The target is the DUF4131 domain-containing protein from Thermodesulfobacteriales.

Target sequence: MKKLSLSILFLVLAAGAFWYMKHHGHKAYTVEEVLSQASALNGQRVCVRGTVRKPFSALVAGYFRLEGASGTSLHVITNGAVPQPETKTTVCGTFREAYRLGALSLPVIIVP

Starting nanobody, numbered sequentially rather than by an antibody scheme: EVQLVESGGGLVQAGGSLRLSCVASGITFPILYGAWYRQPPGNERDWVATIWPSSTDYADSVKGRFTVSRDNAKNTLYLQMNSLEPEDTATYYCWDYGRDIWGQGTLVTVSS

The predicted pose of the binder on its target:
């Protein structure tokens, strides 16, 4: 399961990064840049680079943290695929500043 | 090396107010997404409030009475607690969402 998640994530990241650069001409953000611009980026599709921490995969949902150089992170929610822990990667998806996770709302990137 | 330290707890009469502080040390990027939790005696940790760069959110039980704020220049989160009730008695913890770290807690006791 975890090994399959890494392969799927690489394909999603590669496709997302290629599409983003080809059609938008935008750089990949650092985690810190997204968090500093959270209200302006809310609802927008972004690509963010960082280090994968604590991935978890369930039947129809996946989760991991994407850690920036400062040690701060974004939560990433997927439809199941997650990367290997401790890898550097670029993740593309829709940024939500206040995404509801149970009783709590948090900033997340949602990967379709 | 990154640490959060809560302070400002103590004994207060019902109807009173307290302001809690959470100071972060060892950070190179501010706490932009933080939260306050509380743990009543003998119970689990409950969510109280969350702060984002441009918004806040509160548990229903504290709305209108508690206000979360921050001062990024001082690497500090605050929780202003007004109209305190005995049910607010708990150890209060701050949480840095981005680094997934907790402080040691500060005890608030509200007497009737």

Every structure and every effect on binding described here was computed, not measured.

## Variant 1: F29→Y + S54→G

In the starting binder, F29 of CDR1 rested against the target's E32, L35, S70 and T72, while S54 of CDR2 hydrogen-bonded to the target's E97. Changing both greatly reduced predicted binding, and the starting design remained the current lead. The variant could not be placed reliably on the target. The added hydroxyl at 29 or the missing one at 54 could have been responsible.

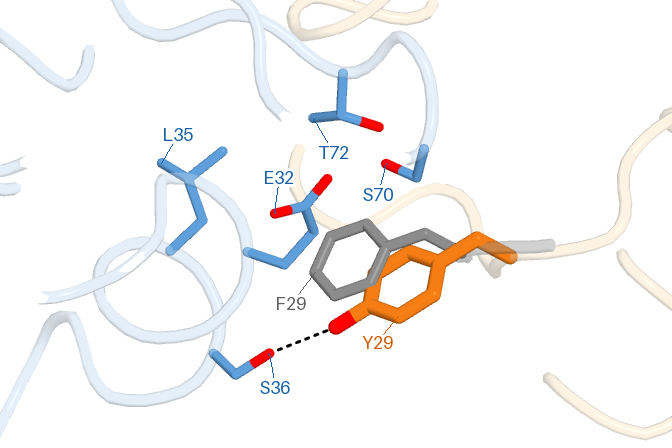
F29→Y, with the old side chain in gray, the new one in orange and the target's E32, L35, S70 and T72 in blue. Throughout, dashed lines are the polar contacts of just the one model drawn; the text follows the consensus of the predictions, so the two can differ.

## Variant 2: R99→N

The binder's R99, in CDR3, lay against the target's T72. Asparagine brought a large predicted loss and was not kept. No dependable model of the complex emerged. Arginine's length or charge may have mattered, though its modest contact said little about why.

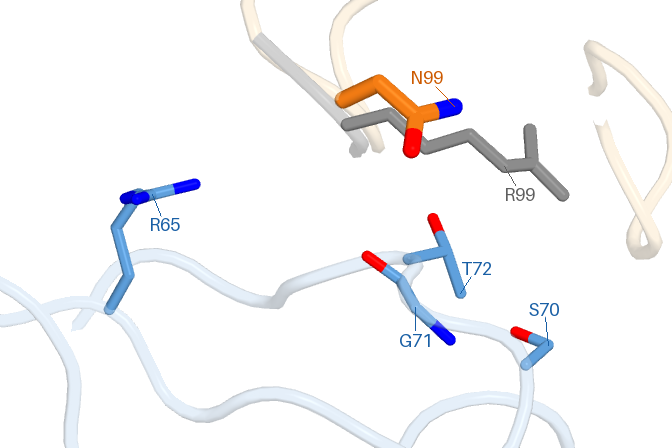
R99→N near the target's S70, G71 and T72.

## Variant 3: F29→K

This change alone replaced the binder's ring beside the target's E32, L35, S70 and T72. Predicted binding fell sharply, so F29 stayed. The binder's position became uncertain. Lysine might in principle have paired with the target's E32, but a flexible, charged chain was probably a poor substitute for a flat, nonpolar face against L35.

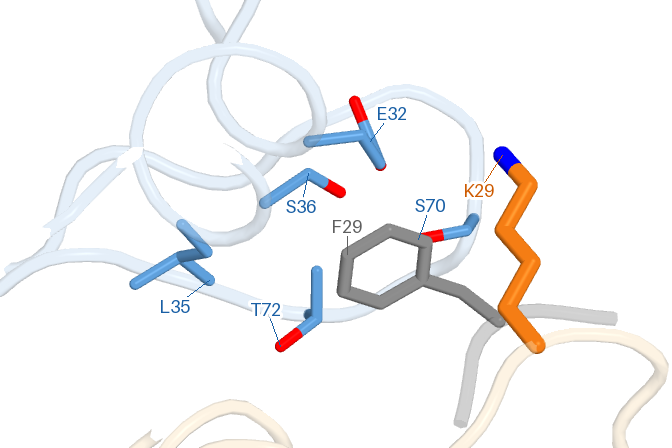
F29→K, overlaid on the earlier design's pose, with the target's E32, L35 and T72.

## Variant 4: D57→E + G98→N

The binder's D57, in CDR2, had no consistent contact with the target. G98, in CDR3, hydrogen-bonded through its backbone to the target's R65 and S73. Predicted binding improved, and this variant became the current lead.

E57 formed a salt bridge with the target's R100 and a hydrogen bond to S105, plausibly because glutamate reaches one carbon farther than aspartate. N98 kept the backbone bonds, while its side chain met the target's L35 and T72 and bonded to the backbone of S73. Elsewhere, the binder's Y33 gained a hydrogen bond to the target's E97 backbone, and framework residue W47 touched the target's A103. The credit could not be divided between the changes.

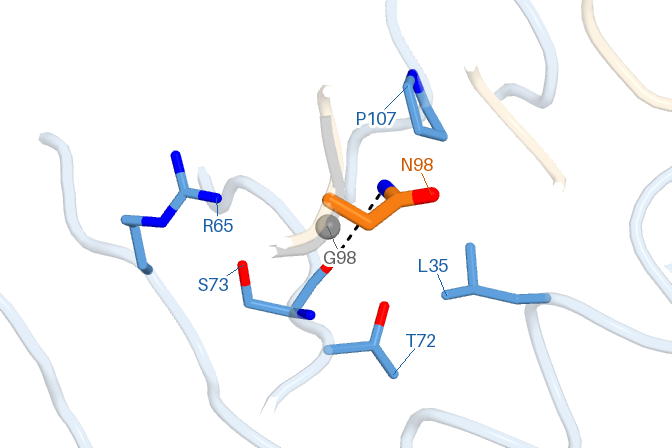
G98→N among the target's L35, R65, T72 and S73.

## Variant 5: W52→R

In the current lead, W52 of CDR2 covered the target's E97, A98 and S105. Arginine reduced predicted binding and was dropped. It still touched A98 and S105 but formed no salt bridge with E97. The binder also lost hydrogen bonds from S54 to the target's E97 and from E57 to the target's S105, suggesting that the broad tryptophan ring helped hold its neighbours in place.

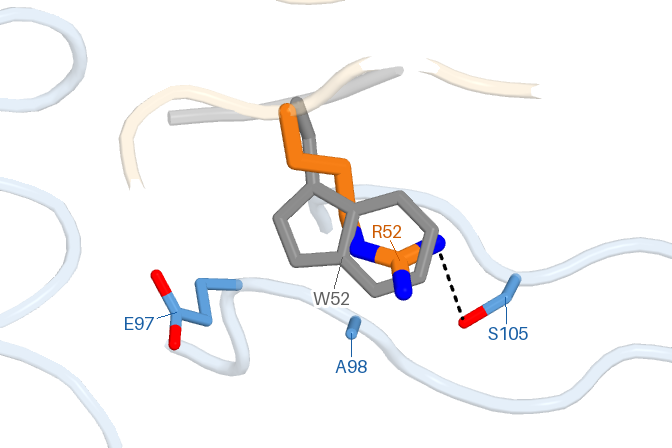
W52→R beside the target's E97, A98 and S105.

## Variant 6: Y33→F + S54→T

The binder's Y33, in CDR1, touched the target's L35 and P107 and hydrogen-bonded to the backbone of E97. The binder's S54 bonded to that same glutamate through both backbone and side chain. The result was a large predicted loss, and neither change was kept. No trustworthy arrangement was found. Removing tyrosine's hydroxyl or adding threonine's methyl could each have disturbed the bonding around E97.

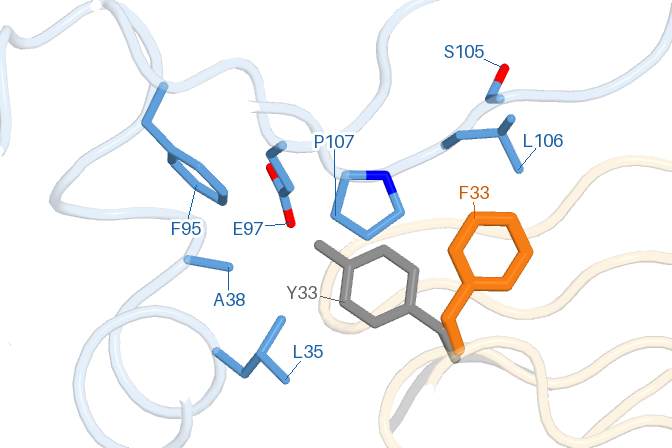
Y33→F, overlaid on the earlier design's pose, with the target's L35, E97 and P107.

## Variant 7: D100→E

The binder's D100, in CDR3, formed a salt bridge with the target's K54. With glutamate, predicted binding was reduced, so D100 stayed. Yet E100 bridged to both K54 and R65, and the binder's Y97 gained contact with the target's L104, although W47 left the target's A103. These contacts did not explain the loss: an extra modelled salt bridge need not make a better design.

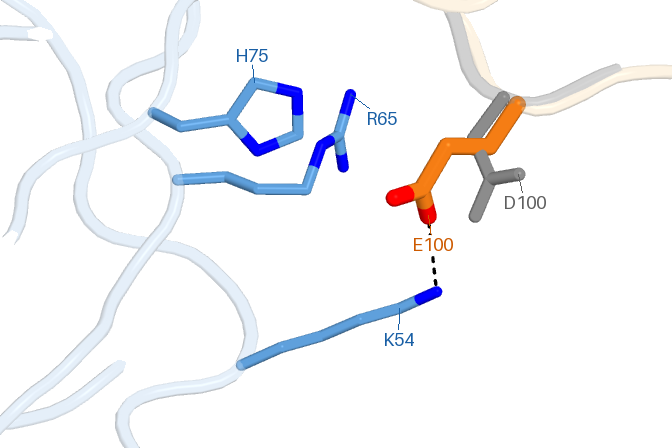
D100→E near the target's K54 and R65.

## Variant 8: R99→K

The binder's R99 still lay against the target's T72. Lysine lowered predicted binding steeply and was not carried forward. The complex could not be modelled with confidence. Since lysine preserved the positive charge, arginine's longer reach or flat guanidinium group may have been what counted.

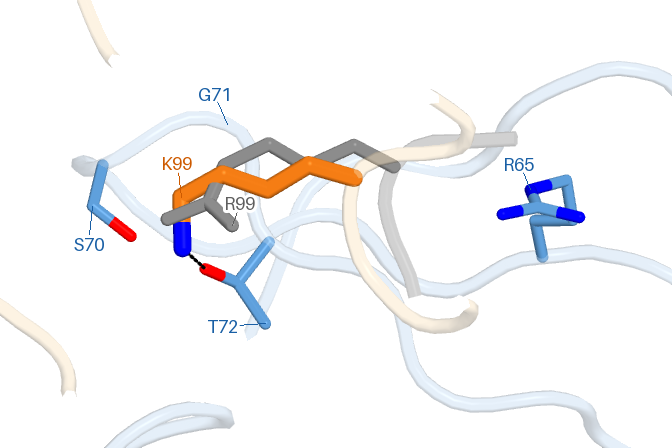
R99→K beside the target's S70, G71 and T72.

## Variant 9: Y33→I

This time Y33 was changed alone, at its site against the target's L35, P107 and E97 backbone. A large predicted loss followed, leaving the current lead in place. The variant had no reliable position on the target. Isoleucine is hydrophobic but shorter and branched, and probably could neither cover the same surface nor replace the hydroxyl's hydrogen bond.

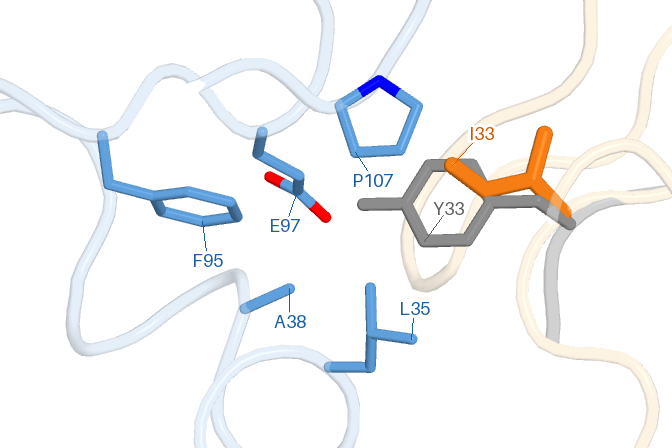
Y33→I, overlaid on the earlier design's pose, with the target's L35, E97 and P107.

## Variant 10: N98→Q

The binder's N98 touched the target's L35 and T72 and hydrogen-bonded to R65 and S73. Glutamine gave a predicted gain, making this variant the current lead.

Q98 retained backbone bonds to the target's R65 and S73, and now hydrogen-bonded to H75 and touched P107. The binder's T50, P53 and Y97 gained contacts with the target's A103, A38 and L104, respectively. Some interactions disappeared, including the salt bridge from the binder's D100 to the target's K54. The longer amide may have let the whole interface settle more favorably.

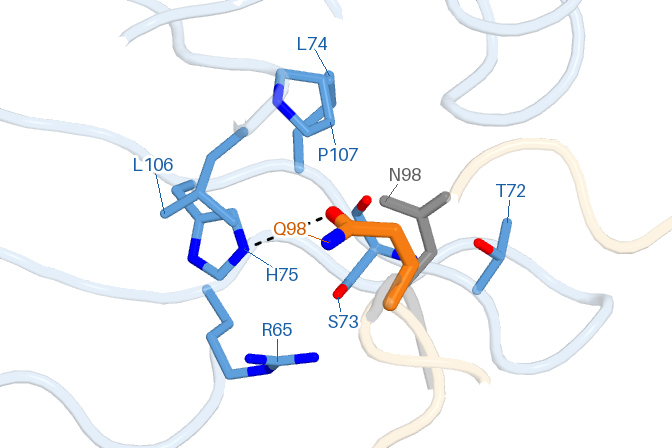
N98→Q among the target's R65, S73, H75 and P107.

## Variant 11: Y97→G

In the current lead, Y97 of CDR3 lay along the target's L104, S105 and L106 and hydrogen-bonded to the S105 backbone. Predicted binding was far weaker with glycine, which was discarded. G97 offered only a backbone bond to the target's H75. The binder's Y33 and W95 picked up contact with the target's L106, but T50 and P53 lost their new contacts. Removing the side chain probably gave up too much without an adequate replacement, and may have loosened the loop.

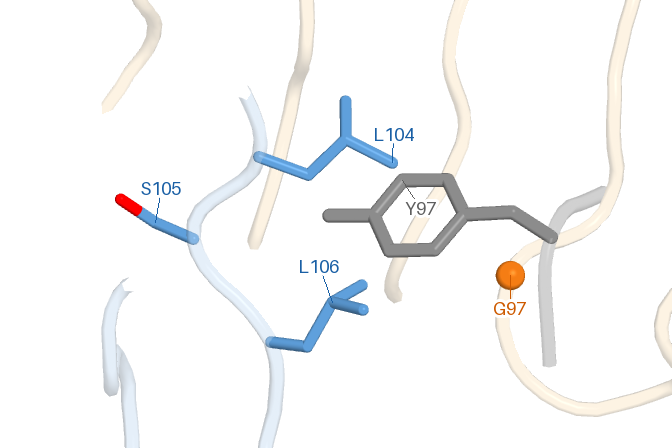
Y97→G beside the target's L104, S105 and L106.

## Variant 12: Y97→R

Arginine next replaced the same tyrosine along the target's L104 to L106. The predicted loss was large, and the current lead stood. R97 touched only L106, while the binder's W47 and T50 let go of the target's A103. Positive charge may have been unwelcome here, since earlier models had placed this position near the target's R65.

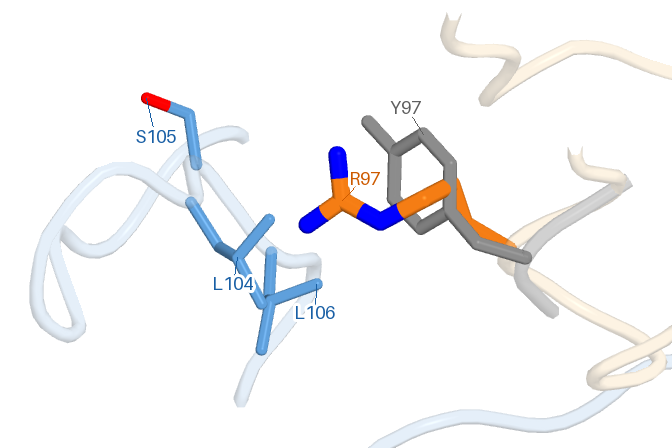
Y97→R beside the target's L104, S105 and L106.

## Variant 13: E57→Y

The binder's E57 formed a salt bridge with the target's R100. Tyrosine greatly reduced predicted binding, so glutamate was retained. No convincing complex emerged. Losing the charge pair was a likely cause, though the bulky ring may also have fitted poorly.

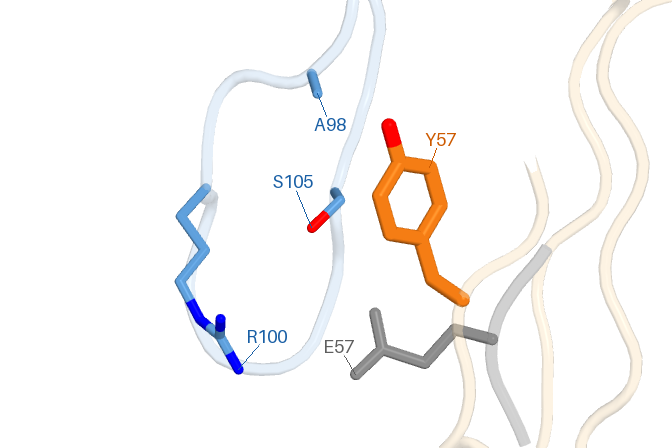
E57→Y near the target's A98, R100 and S105.

## Variant 14: R99→D

By now the binder's R99 hydrogen-bonded to the backbone of the target's S70 and lay against G71 and T72. Aspartate produced a steep predicted loss and was set aside. The binder's placement was again uncertain. A short acid cannot donate that hydrogen bond, and the failures of asparagine and lysine suggested a preference for arginine itself.

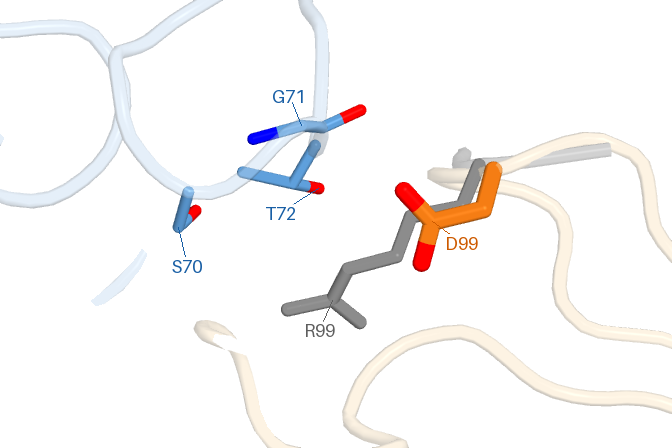
R99→D, overlaid on the earlier design's pose, with the target's S70, G71 and T72.

## Variant 15: Y33→R

In the current lead, Y33 touched the target's P107 and bonded to the E97 backbone. With arginine, predicted binding dropped a long way, and Y33 stayed. The modelling gave no dependable complex. Arginine can donate hydrogen bonds, but this site seemed to favor a rigid ring and a hydroxyl together, which none of the replacements supplied.

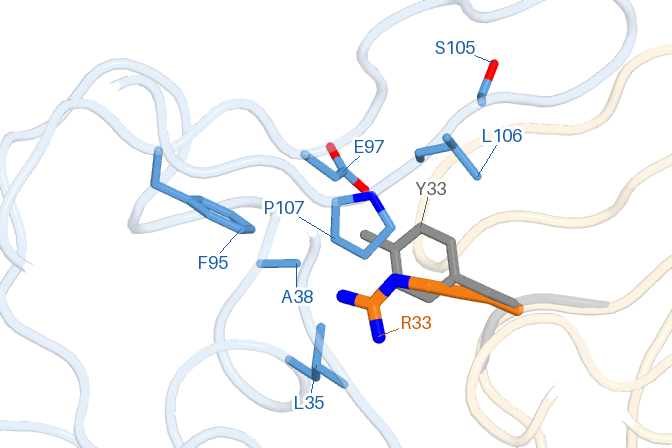
Y33→R, overlaid on the earlier design's pose, with the target's L35, E97 and P107.

## Variant 16: Y97→D

The binder's Y97, still lying along the target's L104 to L106 and bonded to the S105 backbone, was changed to aspartate. Predicted binding improved, and the variant took over as the current lead.

D97 formed a salt bridge and a backbone hydrogen bond with the target's R65, hydrogen-bonded to H75 and still touched L106. The binder's D100 regained its bridge to the target's K54, and Y33 met the target's L106, while R99 lost its bond to the target's S70. Unlike glycine or arginine, aspartate apparently repaid the loss of the ring by complementing a nearby positive charge.

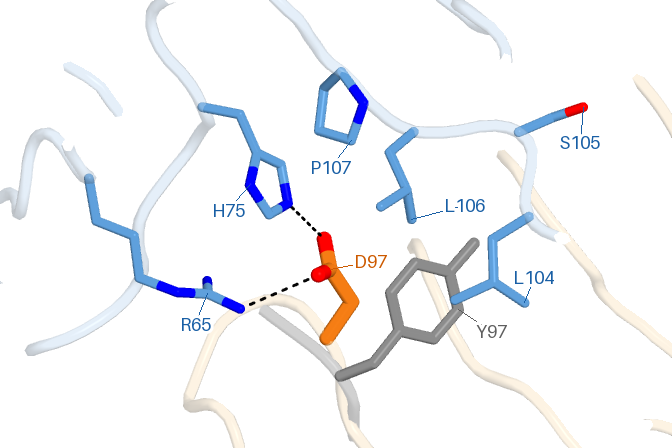
Y97→D among the target's R65, H75 and L106.

## Variant 17: L32→E + R99→K

The binder's L32, in CDR1, rested on the target's L35, while R99 now only grazed the target's G71 and T72. Together the changes caused a large predicted loss, and neither was kept.

K99 hydrogen-bonded to the target's T72 and S70 backbone. However, the binder's new E32 scarcely reached the target's L35, and F29 lost contact with the target's E32 and L35. An acid may have disrupted this nonpolar cluster, but R99→K had already fared badly alone, so the blame could not be assigned.

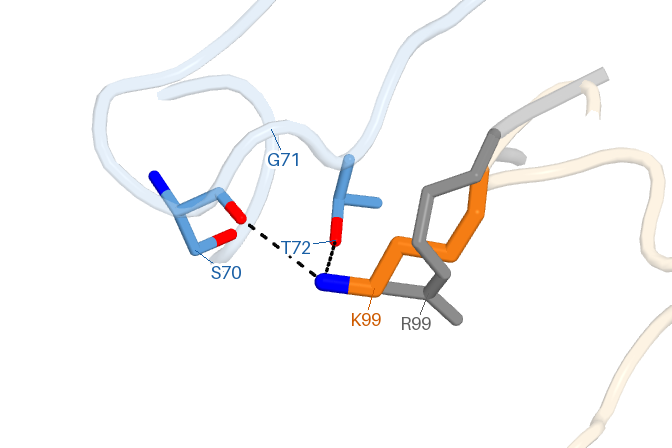
R99→K with the target's S70, G71 and T72.

## The final design

Variant 16 was the best overall, carrying D57→E, Y97→D and G98→Q. Its predicted binding was far better than that of the start, and its interface was modelled with confidence.

Final sequence: EVQLVESGGGLVQAGGSLRLSCVASGITFPILYGAWYRQPPGNERDWVATIWPSSTEYADSVKGRFTVSRDNAKNTLYLQMNSLEPEDTATYYCWDDQRDIWGQGTLVTVSS

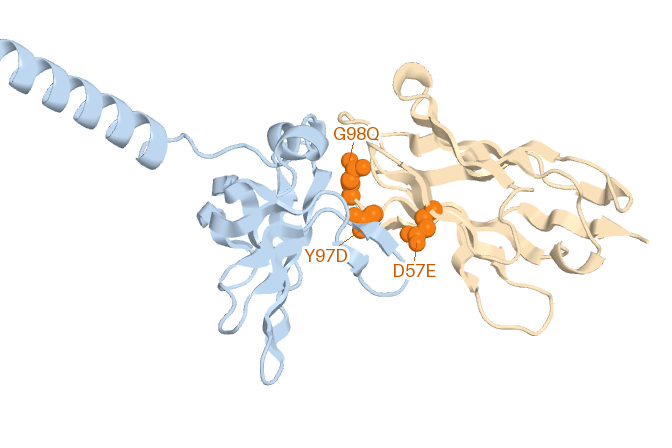
The final complex, with the target in pale blue, the binder in pale orange and the side chains that differ from the start as orange spheres.

## What this target wants from a binder

The predictions favor acids facing the target's basic residues: binder E57 toward R100, D97 toward R65 and H75, and D100 toward K54 and R65. Length appears to matter, since aspartate outperformed glutamate at 100. At binder position 98 they favor glutamine, which in the final model touched the target's L35 and T72 while its backbone paired with S73.

They also favor keeping the binder's aromatic and nonpolar contacts: F29 and L32 against the target's L35, Y33 against L35, L106 and P107 with its hydrogen bond to the E97 backbone, and W52 over E97, A98 and S105. The binder's W47, T50 and W95 met the target's A103, L104 and L106 but were never varied, and S54, which bonded to the target's E97, was changed only in pairs.

The predictions argue against positive charge at binder positions 29, 33, 52 and 97, isoleucine at 33, glycine at 97 and tyrosine at 57. They also favor leaving R99 alone: its final contacts were faint, yet every variant that replaced it showed a large predicted loss.